# Substitutions in a nanobody against L-rhamnose mutarotase

Target, L-rhamnose mutarotase: MKRVAQTIRLRAEHRQEYLELHAAVWPGVEAALHRAQIRNFGIFLGGDVLFAYFEYHGDDFEADLATLEADPETRRWWKLTDPCQEPWPDRGDSRQWTELTEIWHLGPPGGDTTARPGPRQPDPTWSPP

Starting nanobody, numbered sequentially rather than by an antibody scheme: QVQLVETGGGLVQPGGSLRLSCTASGFTLEYSIMNWVRQAPGKGLEWLSSIYGISGVTLYADSVKGRFTISRDNAKNTLYLQMNSLQPDDTAVYFCAKGIGYGSSFGFTYWGQGTQVTVSS

Here is the predicted structure of the unmutated complex.
């Protein structure tokens, strides 16, 4: 299972349209996400910034993502949402959304609670400029 | 306050044409998801067409694809439905509505009182 977090800016003049779109996402788009083994997908808005989080439960993330990107209904959906969004200027080589680095995770209860080393913390690879 | 006002309905013979108008006030139509829906006598609501805000993408129900055309004039804040090749089964009250709609799934926040279209010989 892979955890993915992403962020993008929301154009202020299109905030209401974006919220309306997500009040009833097309069933075909939801089905395509499920076929790509995406679960627990949420989009969060704070100020003019969107955050997306999802969990991937498949065996080949790039292959499953490619099936999503090829899905006709999903591509039509993105034509509605993409104009509302504004990519960050320093984004990596992602389509619209900027992928975020996971720096900490608390697992579900019932993990190893004995005197084993604590959960592995990601090595921080960023530092102040 | 938000208001939607439909006009342009009437009596038309089979095969005829009508253009419906919907004037919006209290919000910017160009930044909104706008729809046409209808209700035939004794039936539920039927979604017909949408035009999406900034993208301008249009969608049509299979029952009207090729016969009806949704459009808008953003300067007049007005939505249109051009209806061609009308048949008796198109007889209904026609509404414009704001919000997401697709097939039988509706999330409309505002709609007007409707305009009657009657197709009869």
């Amino acid at each position: 299972m892979k955890r993915v977090a992403q962020t993008i800016r929301l154009r202020a003049e299109h905030r209401q349209e974006y919220l309306e779109l997500h009040a009833a996402v097309w069933p075909g788009v939801e089905a395509a996400l499920h076929r790509a083994q995406i679960r627990n997908f949420g989009i969060f808005l704070g100020g003019d910034v969107l955050f997306a989080y999802f969990e991937y439960h498949g065996d080949d993330f790039e292959a499953d993502l490619a099936t999503l990107e090829a899905d006709p209904e999903t591509r039509r959906w993105w034509k509605l949402t993409d104009p509302c969004q504004e990519p960050w200027p320093d984004r990596g080589d992602s389509r619209q959304w900027t992928e975020l680095t996971e720096i900490w995770h608390l697992g579900p209860p019932g993990g190893d609670t004995t005197a084993r080393p604590g959960p592995r913390q990601p090595d921080p690879t960023w530092s102040p400029p | 306050q938000v208001q939607l006002v439909e006009t342009g309905g009437g009596l038309v013979q089979p095969g005829g044409s009508l253009r419906l108008s919907c004037t919006a006030s209290g919000f910017t139509l160009e930044y909104s998801i706008m729809n046409w829906v209808r209700q035939a006598p004794g039936k539920g609501l039927e979604w017909l067409s949408s035009i999406y805000g900034i993208s301008g993408v249009t969608l049509y129900a299979d029952s009207v694809k090729g016969r009806f055309t949704i459009s808008r004039d953003n300067a007049k804040n007005t939505l249109y439905l051009q209806m061609n090749s009308l048949q008796p089964d198109d007889t209904a009250v026609y509404f414009c509505a704001k919000g997401i709609g697709y097939g039988s799934s509706f999330g409309f926040t505002y709609w007007g009182q409707g305009t009657q279209v009657t197709v009869s010989s």

All structures and outcomes described here were computed, and none was verified by measurement.

1. The first mutant combined Y52W in CDR2 with G99M and T109N in CDR3. The binder's Tyr52 had packed against target Leu21 and Leu80 and hydrogen-bonded to Trp26, while its Gly99 and Thr109 had only grazed target Glu20. With these substitutions present, the binder's hold was predicted to loosen greatly. No reliable pose emerged. The larger tryptophan may not have fitted the tyrosine's site, but its effect could not be separated from the others.

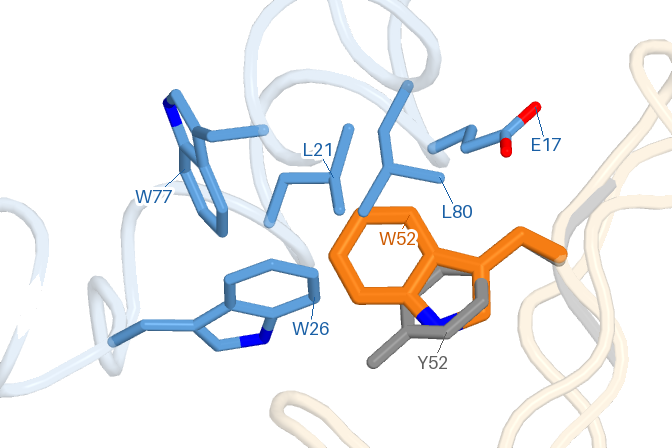
Y52W overlaid on the earlier pose near target Leu21, Trp26 and Leu80, with the old side chain gray, the new one orange and target residues blue. Each close-up shows one of several predicted models, with close polar atoms joined by dashes; the text counts only contacts that most of the models share.

2. S105F replaced a CDR3 serine that had no consistent contact with the target. Computationally, the mutant bound far less favorably than the running best, still the starting design. It could not be placed on the target with confidence, and the contacts did not explain why phenylalanine fared so poorly in this sequence.

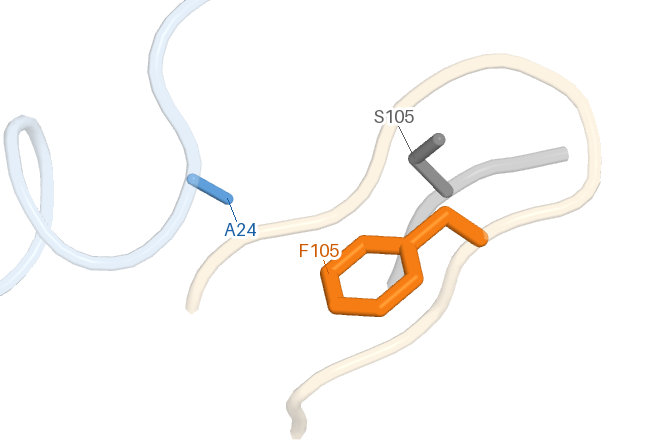
S105F beside target Ala24.

3. I54T changed a CDR2 isoleucine that lay against target His14 and Pro83 and made a backbone hydrogen bond to Glu17. The predicted interaction suffered, and the pose became uncertain. Threonine is branched like isoleucine but smaller and more polar, so it probably covered the histidine and proline rings less well.

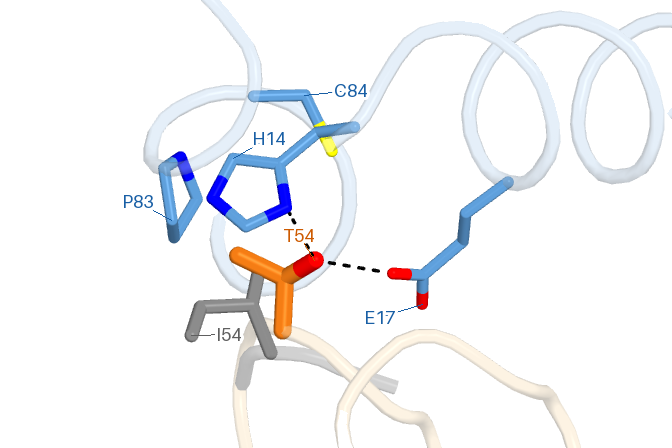
I54T among target His14, Glu17 and Pro83.

4. I33N, Y52N and L59K were made together. Ile33 in CDR1 had rested on target Glu17, Glu20 and Leu21; in CDR2, Tyr52 had met target Leu21, Trp26 and Leu80, and Leu59 target Trp26. Per the model, the combination probably lowered affinity sharply. No dependable binding mode remained. Putting polar or charged groups against so much nonpolar surface was a likely cause, though no single substitution could be blamed.

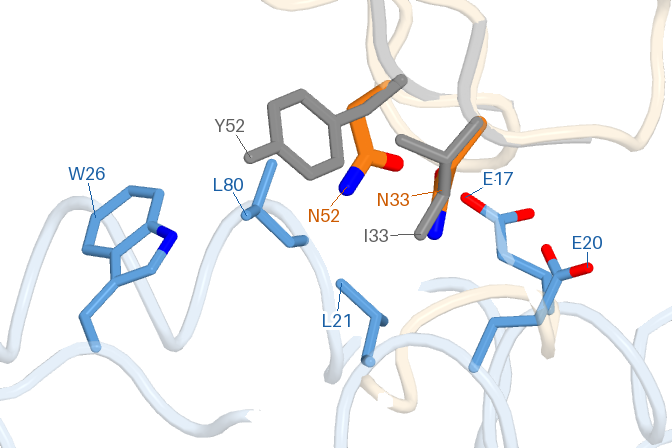
I33N and Y52N overlaid on the earlier pose, with target Glu17, Glu20, Leu21, Trp26 and Leu80.

5. I33H, I54R and L59E replaced the aliphatic binder side chains that met the target around Leu21, His14 and Trp26, respectively. Applied together, they yielded a much looser predicted binder. Its position on the target was unresolved. Although arginine might have complemented the nearby target glutamates, the combined loss of hydrophobic packing plausibly outweighed any attraction.

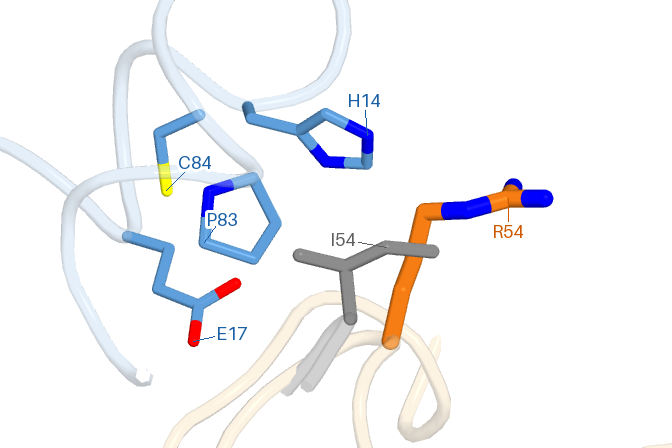
I54R overlaid on the earlier pose, with target His14, Glu17 and Pro83.

6. G53Y added an aromatic side chain to a CDR2 glycine whose backbone hydrogen-bonded to target Glu17. With tyrosine there, the modelled hold on the target weakened greatly, and no convincing complex formed. The loop may have approached the target helix too closely to admit a ring, or needed a backbone shape that glycine adopts most easily.

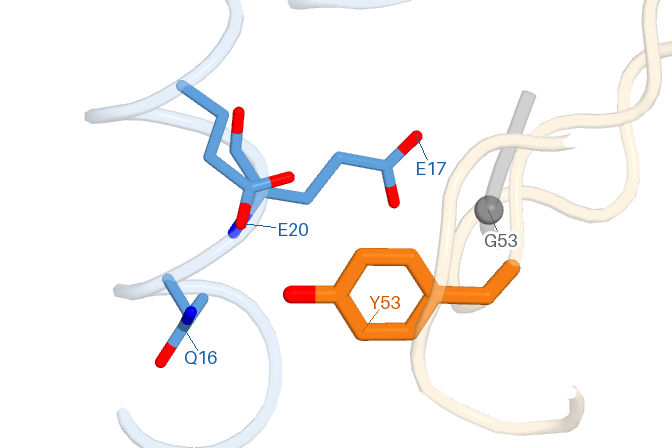
G53Y near target Gln16, Glu17 and Glu20.

7. G107S altered a CDR3 glycine with no lasting target contact. In the computation, this mutant bound more favorably than the running best, and G107S was carried forward. Ser107 lightly touched target Ala23 and Ala24, and the binder's Tyr102 gained packing against target Glu73. Since the serine's own contact was so small, it may have helped mainly by adjusting the shape of CDR3.

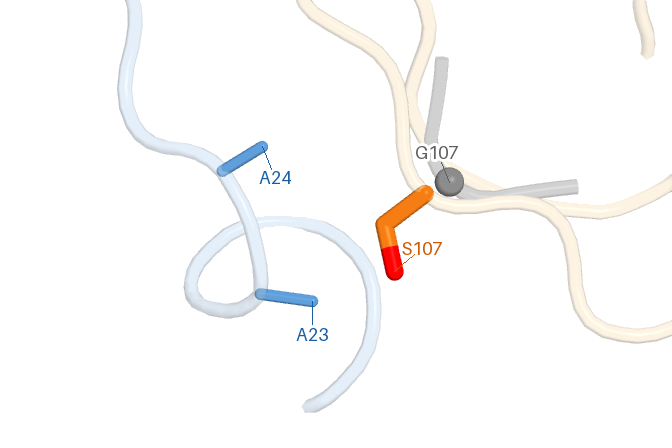
G107S beside target Ala23 and Ala24.

8. S107M lengthened the newly installed side chain at the edge of target Ala23 and Ala24. The modelled interaction suffered, so serine stayed. Met107 only brushed target Ala23. Binder Tyr102 traded its packing on target Glu73 for Pro27, and binder Ile100 lost its packing with target Trp77, suggesting that the extra bulk rearranged the loop while adding little contact.

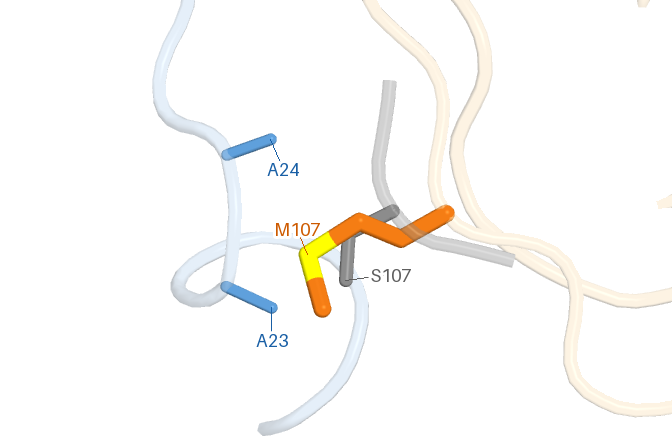
S107M beside target Ala23 and Ala24.

9. This mutant joined I33V and I54R with the reversion S107G. The binder's two isoleucines had lain along the target helix bearing His14 and Leu21, and its Ser107 had skimmed target Ala23 and Ala24. According to the model, affinity probably fell steeply. No pose could be trusted. The reversion presumably gave up the earlier gain, but neither isoleucine substitution was tested alone, so their shares remained unknown.

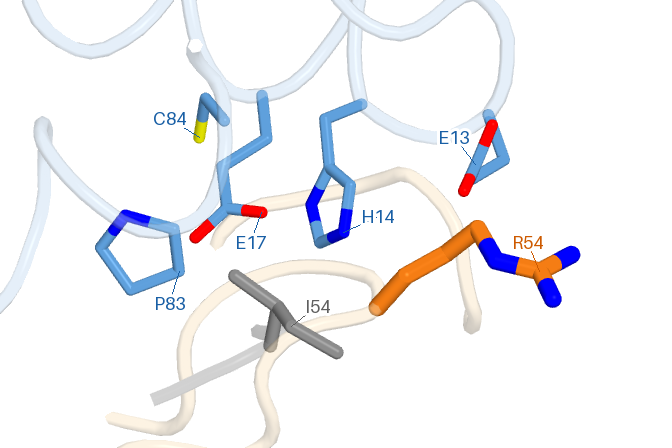
I54R among target Glu13, His14, Glu17 and Pro83.

10. G103K put a lysine at a CDR3 position that had made no regular contact with the target. It yielded a tighter predicted binder and joined G107S in the running best. Lys103 made marginal contact with target Glu73. Attraction between their opposite charges was a reasonable explanation, as it does not require close packing.

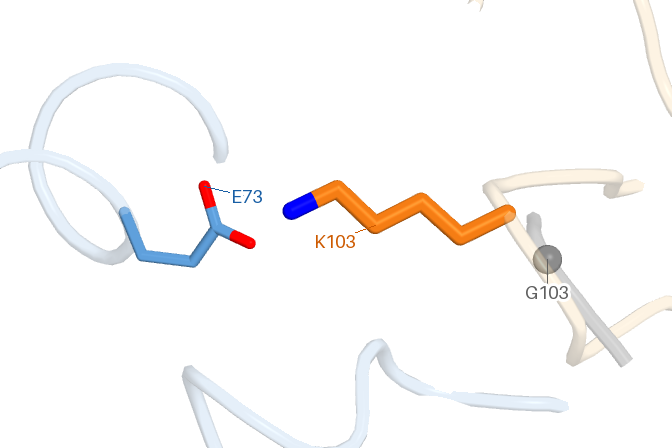
G103K near target Glu73.

11. Y31S, I100V and S104D came together. Tyr31 in CDR1 had leaned on target His14, and Ile100 in CDR3 had nestled among target Glu20, Leu21, Ala23, Ala24 and Trp77; binder Ser104 had no stable partner. With these substitutions, the binder's hold was expected to loosen. Val100 retained only target Glu20 and Ala24, Ser31 grazed target Gln16 and Glu17, and Asp104 found no steady contact. Binder Lys103 also came close to the like-charged target Arg76. Reduced packing and repulsion could both have contributed.

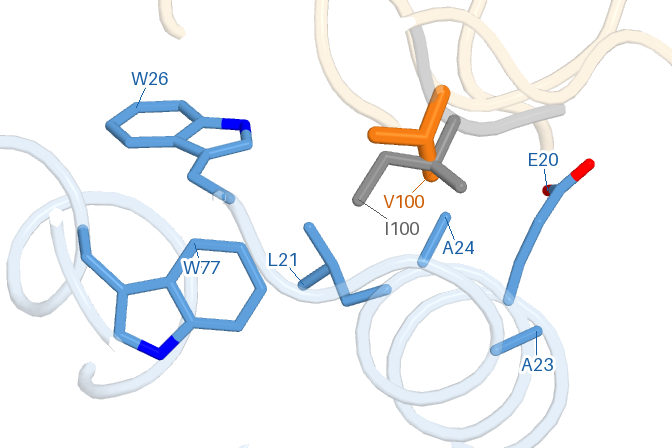
I100V among target Glu20, Leu21, Ala23, Ala24 and Trp77.

12. V57T exchanged a methyl for a hydroxyl on a CDR2 valine that sat against target Leu80. Computationally, the mutant bound much less favorably than the running best. The pose shifted, leaving Thr57 in faint contact with target Lys79 and taking binder Ile54 off target Pro83. Valine and threonine are nearly the same size, so the likely problem was polarity against the leucine.

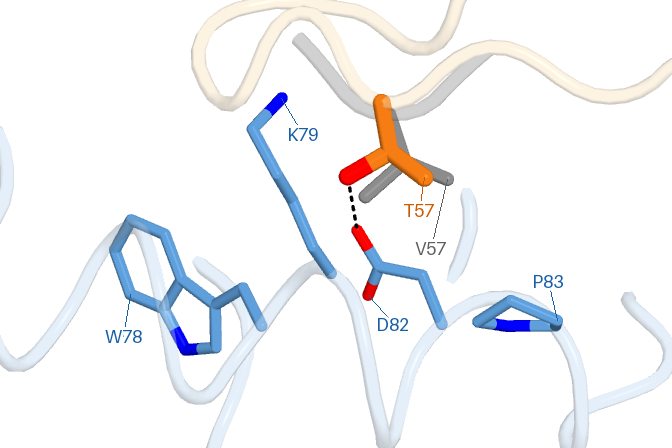
V57T with the old binder overlaid on the new pose, near target Trp78, Lys79, Asp82 and Pro83.

13. I100V was next made alone, shortening the side chain that reached target Glu20, Leu21, Ala23, Ala24 and Trp77. The computed interaction suffered. Val100 packed only against target Leu21 and Ala24. Elsewhere the binder gained hydrogen bonds to target Gln16 and Glu20 but lost contacts with His14 and Glu17. Isoleucine's extra carbon apparently helped fill this site and influenced how the neighboring loops sat.

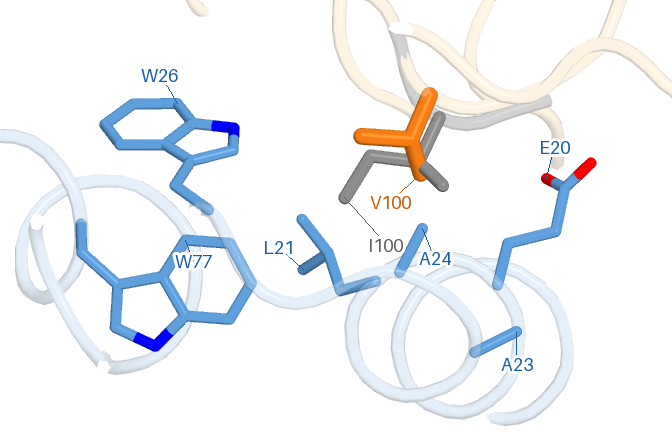
I100V with target Glu20, Leu21, Ala24, Trp26 and Trp77.

14. L29V and Y31S in CDR1 were combined with S105F in CDR3. Leu29 had made no consistent contact, Tyr31 had packed against target His14, and Ser105 by now rested on target Pro27. Per the model, the set probably boosted affinity, and all three were carried forward. Phe105 spread across target Ala24, Trp26 and Pro27, a nonpolar patch suited to an aromatic ring. Ser31 made a backbone hydrogen bond to target Gln16, while Val29 had no steady partner. Binder Ile33 and Ser55 gained backbone hydrogen bonds to target Glu20 and Glu17, respectively, as binder Gly53 lost its own. S105F alone had fared very poorly in the starting design, so its effect seemed to depend on the surrounding sequence, perhaps on the earlier CDR3 changes. No single substitution could be credited.

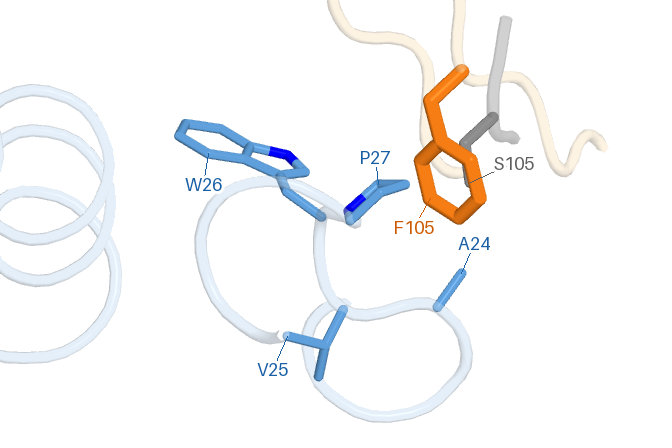
S105F beside target Ala24, Val25, Trp26 and Pro27.

15. Y102H replaced a CDR3 tyrosine that packed against target Trp26, Glu73 and Arg76 and hydrogen-bonded to the latter two. The substitution yielded a far looser predicted binder, with no well-defined pose. The shorter histidine probably could not both cover the tryptophan and reach those polar partners.

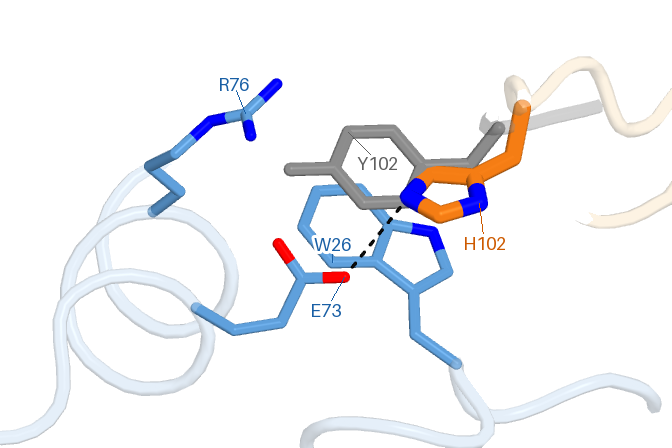
Y102H among target Trp26, Glu73 and Arg76.

The best design overall was mutant 14, which carried L29V, Y31S, G103K, S105F and G107S. It had a confidently modelled interface and was predicted to bind far better than the starting nanobody.

Final sequence: QVQLVETGGGLVQPGGSLRLSCTASGFTVESSIMNWVRQAPGKGLEWLSSIYGISGVTLYADSVKGRFTISRDNAKNTLYLQMNSLQPDDTAVYFCAKGIGYKSFFSFTYWGQGTQVTVSS

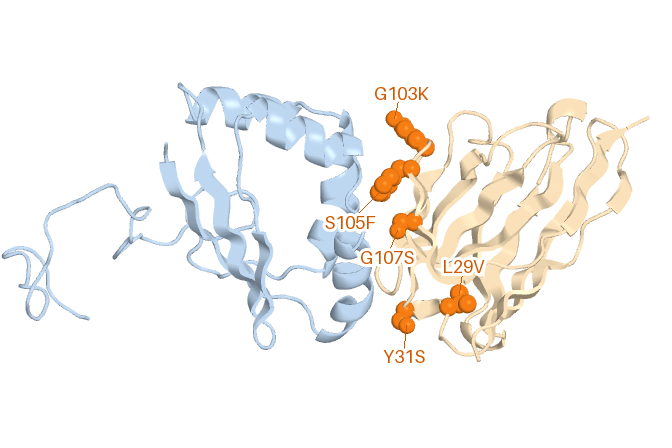
The whole final complex, with the target pale blue, the binder pale orange and side chains that differ from the start as orange spheres.

Overall, the predictions favored a hydrophobic center: binder Ile33, Tyr52 and Ile100 around target Leu21, binder Val57 and Leu59 on target Leu80, and binder Ile54 against target His14. Around target Trp26 they favored aromatic rings, namely Tyr102, which also hydrogen-bonded to target Glu73 and Arg76, and Phe105, though only in the final sequence context. Charges were paired, with binder Lys98 and Lys103 forming salt bridges to target Glu20 and Glu73, although Lys103 also lay near target Arg76. Binder serines 31, 32 and 55 supplied hydrogen bonds to target Gln16 or Glu17, and serine suited binder position 107 better than glycine or methionine. The changes to avoid in the binder, by these predictions, were polar replacements for the hydrophobic side chains, even threonine at 54 or 57, shorter side chains at 100 or 102, and bulk at 53 or 107.